# Designing a minibinder against a Streptomyces Tat pathway signal protein

A tryptophan following a proline in a loop stands out at this site, beside strands rich in tyrosine. The target is a Streptomyces Tat pathway signal protein, possibly a single domain of it, and the binder is a helical protein of 94 residues.

Target sequence: MRFGRVSTMCGVFAATAATVLGAAPQASAAGHWESPWRSYAEYRYTSSDWKGARSYIEISWNSSDKASVYGYARDTKGDGYGALAQVMYDYWNGSRWVHTQRTLARTSGGKGDEQWNYGKHATVKVRNVWLRTCMWNATGTICEGGAH

Starting binder: MSKDELRILVHRVGFKLYMSMSEEVRKELKEEVKELKEKDIKEYAKGMLKEFIDEFRALLRMYMGKKIKLSEKEELEIMILIVKLYKEKIHLFD

Computed backbone of the complex, before any changes:
């Protein structure tokens, strides 16, 4: 029993299951980051505002180089660029640690648009997971110099 | 609490509450919010709040970082926003 009115309905719902294919498998986290979020022993969160963009991340990790990430990007200015939240990290490629980055989330809907990544865990060993804020358009991506 | 802080709180609490549910409860929730009409959101949120009050309050304490006690009206307002989040985005949570 879950909720009052709904639970008592018992469902007859034939499911008009909207076969809505869910989320576009977007986002760019190809290869290293897959749903779902997995909680580990350590946890932090941070955000960064840079030019016309804001980004936010929650990171969970452990001493065995496992990690999960979750967060958003938001366009704060309407300046012809979208906002892009970038996760920076090292991954183990089988022989050495390689520094790389992936898009956590990005916007294309103009000022005030906010797009979330609802959580992914790393499928490879990772460490040194950081956030930075970028702006992007059709010709490329420009990022702040720091990491958070 | 600013509008940005509230939005982040709603996403943090809403997502973690979802992840605390059993697989059976998650499936039922997904089906129910898909068909939920705007006019019924408040009553649905009352039911969710009643069922999950302990976990919901635990999450609020964790993310707000204080011993601030929200009124019942404020708790319901946050849960209404969480139900709206589920209706719009729950298909992205898994």

All structures and binding effects here are computed, not measured, and may be mistaken. Each variant is made from, and compared with, the best design so far, called the template. The first template is the starting binder, which has no reliable modelled position on the target.

## Helices 3 and 4

Should M64L be a priority when choosing which binders to make?

Result: There is no particular reason; predicted binding is about the same. With methionine or leucine at this helix 3 position, the binder finds no dependable pose, so there are no contacts to interpret.

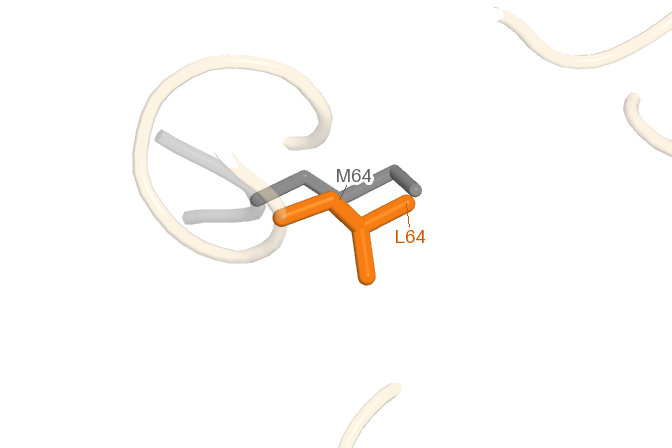
M64L, with no target residue near enough to draw; close-ups show the old side chain in gray, the new in orange and target residues in blue. Here and below, any dashes link polar atoms that lie close in one sampled model; the description keeps to bonds found in a majority of the models.

Is the F93Y variant predicted to bind worse than the template?

Result: No, they are comparable. Adding a hydroxyl to this helix 4 ring leaves the binder's placement uncertain.

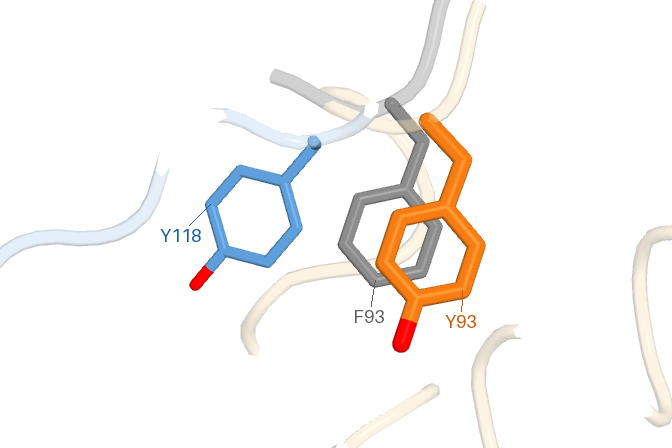
F93Y, with the target's Tyr118.

Is K89F positive, negative or null for predicted affinity?

Result: Null, most likely. Trading a charge for an aromatic ring on helix 4 also yields no settled pose. The starting binder remains the template.

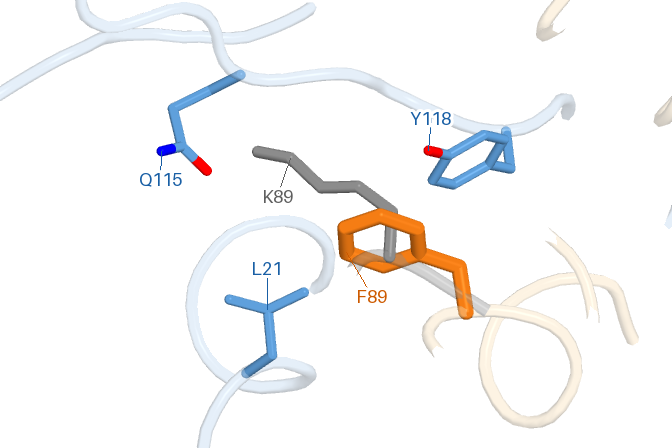
K89F, with the target's Leu21, Gln115 and Tyr118.

## Helix 1, helix 3 and the target's loops

Does M19W deserve priority?

Result: Yes; predicted binding rises. The binder, unplaced with Met19, now settles with Trp19 of helix 1 against the target's Pro36 and Trp37. A broad, rigid indole suits proline and aromatic rings, and probably anchors the helix better than flexible methionine. This variant becomes the template.

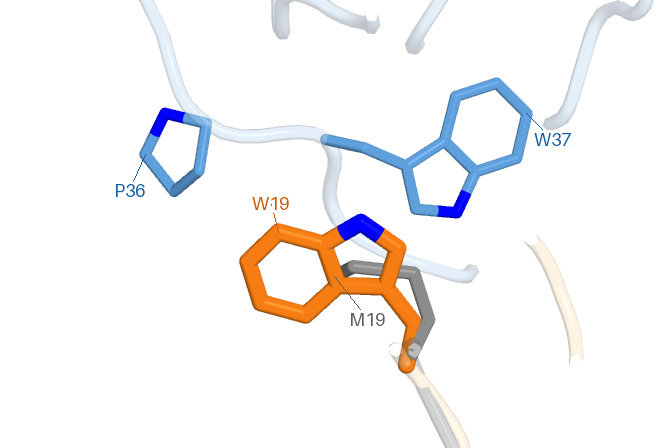
M19W, with the target's Pro36 and Trp37 and the old binder laid onto the new pose.

Is R7K expected to bind worse than the template?

Result: Yes, worse. Arg7 on helix 1 lies against the target's Glu114 and forms a salt bridge with it, despite the like charge of the target's Arg74 nearby. Lys7 only grazes Glu114, and the pose shifts. Arginine's longer reach and broad charged group seem to matter, so Arg7 stays.

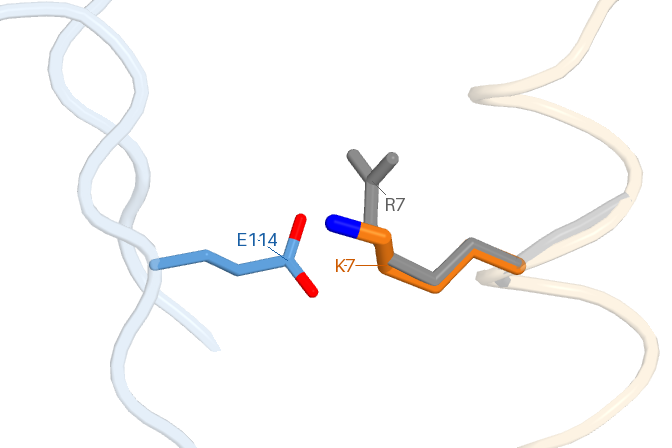
R7K, with the target's Glu114 and the old binder laid onto the new pose.

How does G47I rate for predicted affinity?

Result: Probably null. Gly47 on helix 3 just brushes the target's Phe3, whereas isoleucine rests against it. However, the binder moves: its Arg7, Glu32 and Met48 lose their packing on the target's Glu114, Arg2 and Phe3, respectively. These losses may cancel the gain, and Gly47 stays.

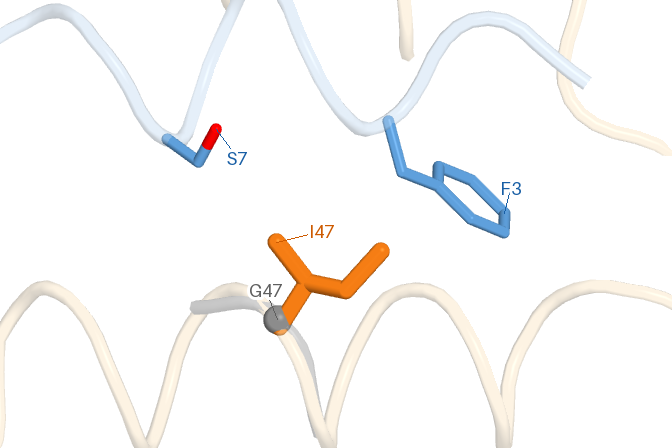
G47I, with the target's Phe3 and Ser7 and the old binder laid onto the new pose.

Should Y44F be prioritized?

Result: Not especially; computed binding hardly changes. Either ring on helix 3 meets the target's Phe3, suggesting that the hydroxyl is dispensable. In the shifted pose, the binder's Glu32 gains packing on Phe3 while its Arg7 loses packing on the target's Glu114. The template keeps Tyr44.

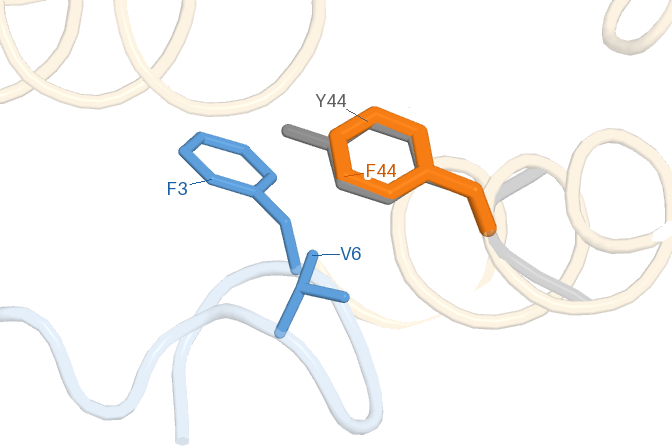
Y44F, with the target's Phe3 and Val6 and the old binder laid onto the new pose.

## Around the target's aromatic strands

Is the F15Y variant predicted to bind worse than the template?

Result: Yes, it is. Phe15 on helix 1 sits among the target's Trp37, Tyr70 and Tyr118, but with tyrosine the binder no longer docks reliably. The hydroxyl may crowd this space or be buried without a partner. The change is dropped.

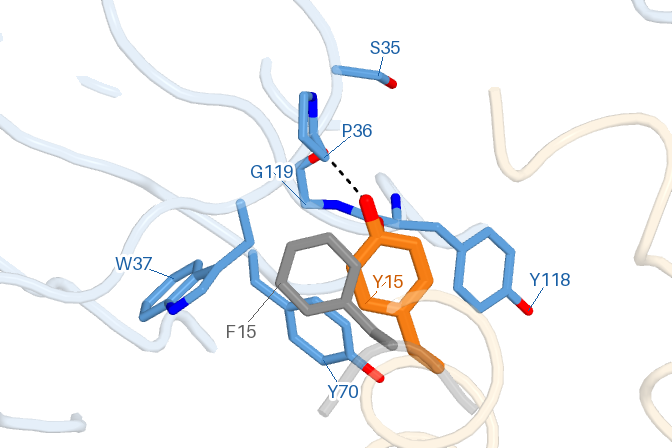
F15Y, with target residues including Trp37, Tyr70 and Tyr118.

Is I8R+F15H positive, negative or null for predicted affinity?

Result: Strongly negative, most likely. On helix 1, Ile8 touches the target's Tyr72 and Phe15 lies against its Trp37, Tyr70 and Tyr118; with both replaced, no dependable pose remains. Polar side chains plausibly suit these nonpolar contacts poorly, though neither change can be blamed alone. Neither is kept.

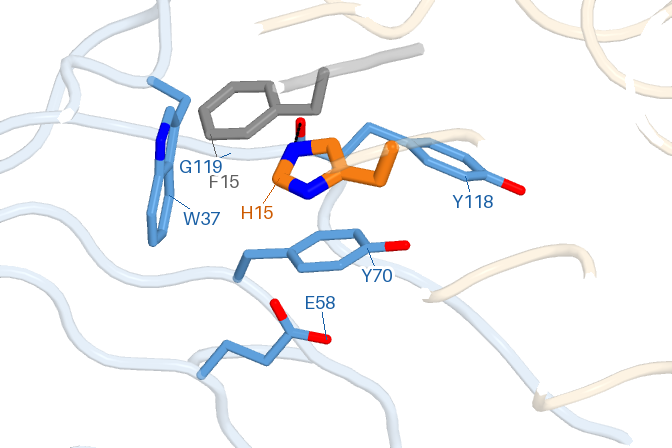
F15H from this pair, with target residues including Trp37, Tyr70 and Tyr118.

Should I8L be a priority to make?

Result: Yes; binding is expected to rise. Where the binder's Ile8 meets the target's Tyr72, Leu8 meets its Tyr56 and Trp116. The pose shifts, and the binder's Glu51 loses its salt bridge to the target's Arg2. Leucine is equally nonpolar but branches farther from the backbone, which may fit these rings better. This variant becomes the template.

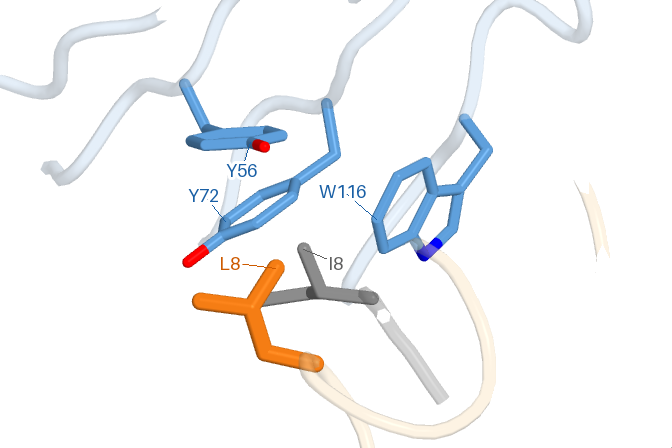
I8L, with the target's Tyr56, Tyr72 and Trp116.

Is D54P modelled to bind worse than the template?

Result: No, they are about level. Neither residue at this helix 3 position holds a lasting target contact. The pose shifts, restoring the salt bridge from the binder's Glu51 to the target's Arg2, yet without a net benefit. Asp54 stays.

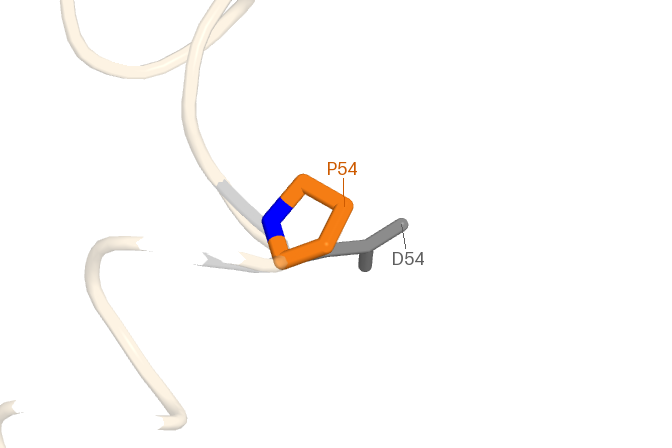
D54P, with the old binder laid onto the new pose and no target residue near enough to draw.

How does F15I+E35R rate for predicted affinity?

Result: Positive, most likely. Like the binder's Phe15, Ile15 lies against the target's Tyr70 and Tyr118, but it exchanges Trp37 for Trp116. Position 35 on helix 2 has no persistent contact before or after.

As the pose shifts, the binder's Lys16 gains packing on the target's Trp37 and Tyr70, and its Trp19 hydrogen-bonds to the Tyr118 backbone. The binder's His11 loses its hydrogen bonds to Tyr70 and Tyr118 and its packing on Tyr118. A smaller nonpolar residue at 15 may let the helix reseat, but neither change is tested alone. Both enter the template.

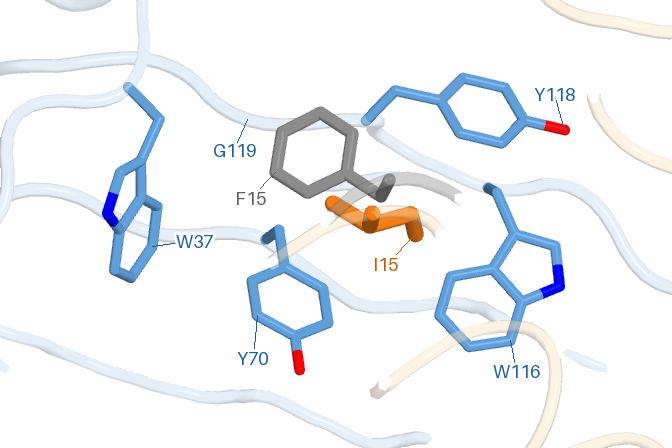
F15I from this pair, with target residues including Trp37, Tyr70, Trp116 and Tyr118.

## The edges of the aromatic patch

Does R35M+F93I deserve priority?

Result: No; predicted binding falls sharply. The binder's Met35 touches the target's Cys10, where Arg35 has no regular partner, and Ile93 meets the target's Tyr118 as Phe93 does. Elsewhere, the binder's Leu8 and Ile15 both lose the target's Trp116, and its Lys16 trades packing on the target's Tyr70 for a hydrogen bond. Looser helix 1 packing may explain the fall, but the two changes cannot be separated. Both are dropped.

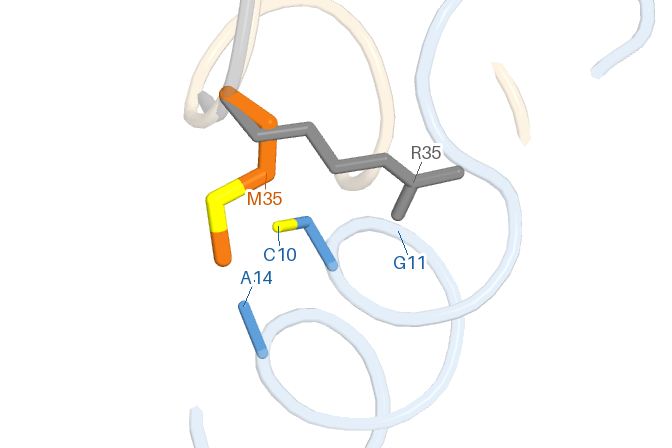
R35M from this pair, with the target's Cys10, Gly11 and Ala14 and the old binder laid onto the new pose.

Is the K16R variant expected to bind worse than the template?

Result: No, it is better. Both side chains reach from helix 1 across the target's Trp37 and Tyr70 and form a salt bridge with its Glu58, so the contacts alone do not explain the gain. Arginine's flat guanidinium may lie better against rings while pairing with the acid. This variant becomes the template.

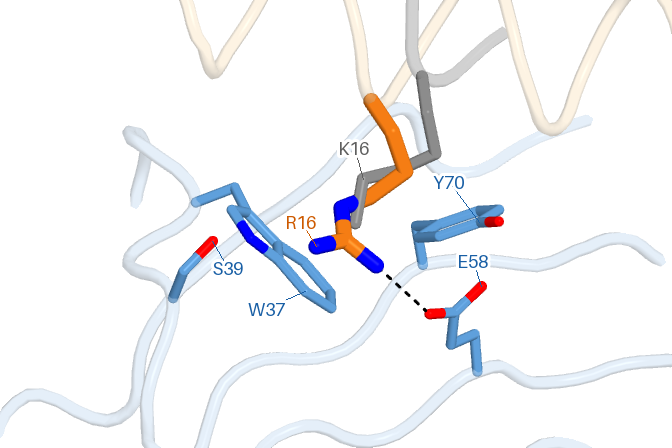
K16R, with the target's Trp37, Ser39, Glu58 and Tyr70.

Is Y63F positive, negative or null for predicted affinity?

Result: Null, most likely. Tyr63 on helix 3 rests on the target's Tyr45 and Glu58 and hydrogen-bonds to Glu58 and Tyr70. Phe63 only skims the target's Tyr43, Glu58 and Tyr70. In the shifted pose, the binder's Arg12 gives up packing on the target's Tyr56 for packing and a salt bridge with Glu58, and its Trp19 reaches the target's Ser35. These gains may offset the lost hydrogen bonds. Tyr63 stays.

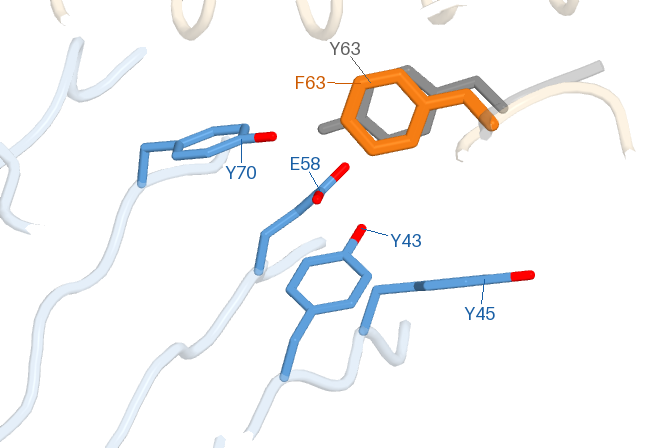
Y63F, with the target's Tyr43, Tyr45, Glu58 and Tyr70.

Should K34R+H91F be prioritized?

Result: There is no particular reason; predicted binding is much the same. Neither position 34 on helix 2 nor 91 on helix 4 holds a consistent target contact, before or after, which fits the lack of effect. The template is unchanged.

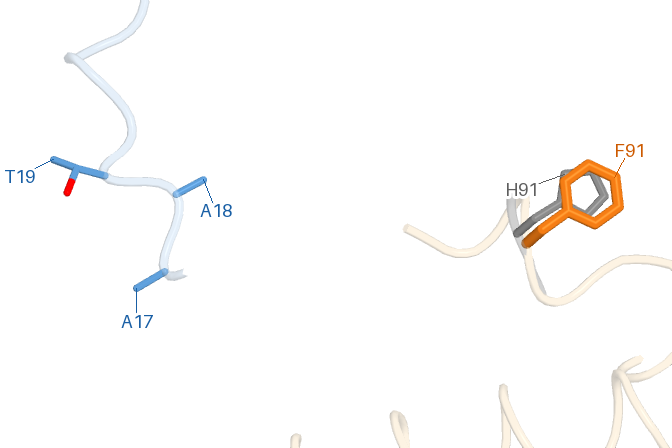
H91F from this pair, with the target's Ala17, Ala18 and Thr19.

## What this target wants

The best design carries I8L+F15I+K16R+M19W+E35R. It has a confidently modelled interface and is predicted to bind far better than the start.

Final binder: MSKDELRLLVHRVGIRLYWSMSEEVRKELKEEVKRLKEKDIKEYAKGMLKEFIDEFRALLRMYMGKKIKLSEKEELEIMILIVKLYKEKIHLFD

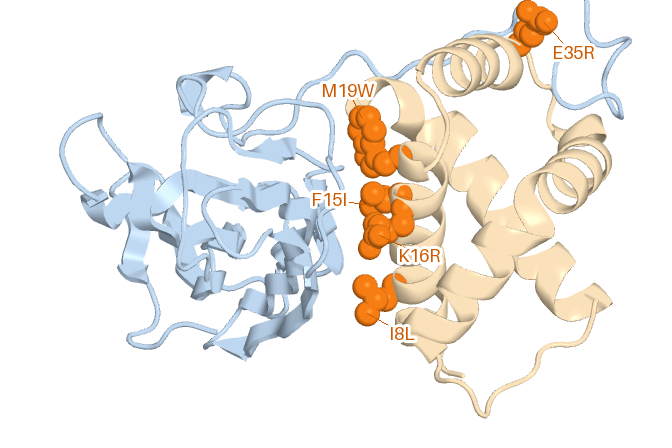
The final complex, with the target pale blue, the binder pale orange and side chains that differ from the start as orange spheres.

The predictions favor a helix 1 that follows the target's aromatic patch. At binder position 19, they favor a large ring against Pro36 and Trp37. Position 8 suits leucine against Tyr56 and Trp116, and position 15 a nonpolar side chain among Tyr70, Trp116 and Tyr118. Arginine is preferred to lysine at both 7 and 16, where it pairs with the target's Glu114 and Glu58, respectively. The binder's His11 and Arg12, never varied, pack on and hydrogen-bond to the target's Trp116 and Tyr56, respectively.

Around this core, the binder's Leu29, Tyr44, Met48 and Phe52 give the target's Phe3 nonpolar partners, and its Glu51 pairs with the target's Arg2. The binder's Lys89, Leu92 and Phe93 border the target's Tyr118. Either tyrosine or phenylalanine appears acceptable at binder positions 44 and 63.

The predictions argue against tyrosine at 15, the combinations I8R+F15H and R35M+F93I, and new peripheral contacts that come at the expense of helix 1 packing on the target's Trp116.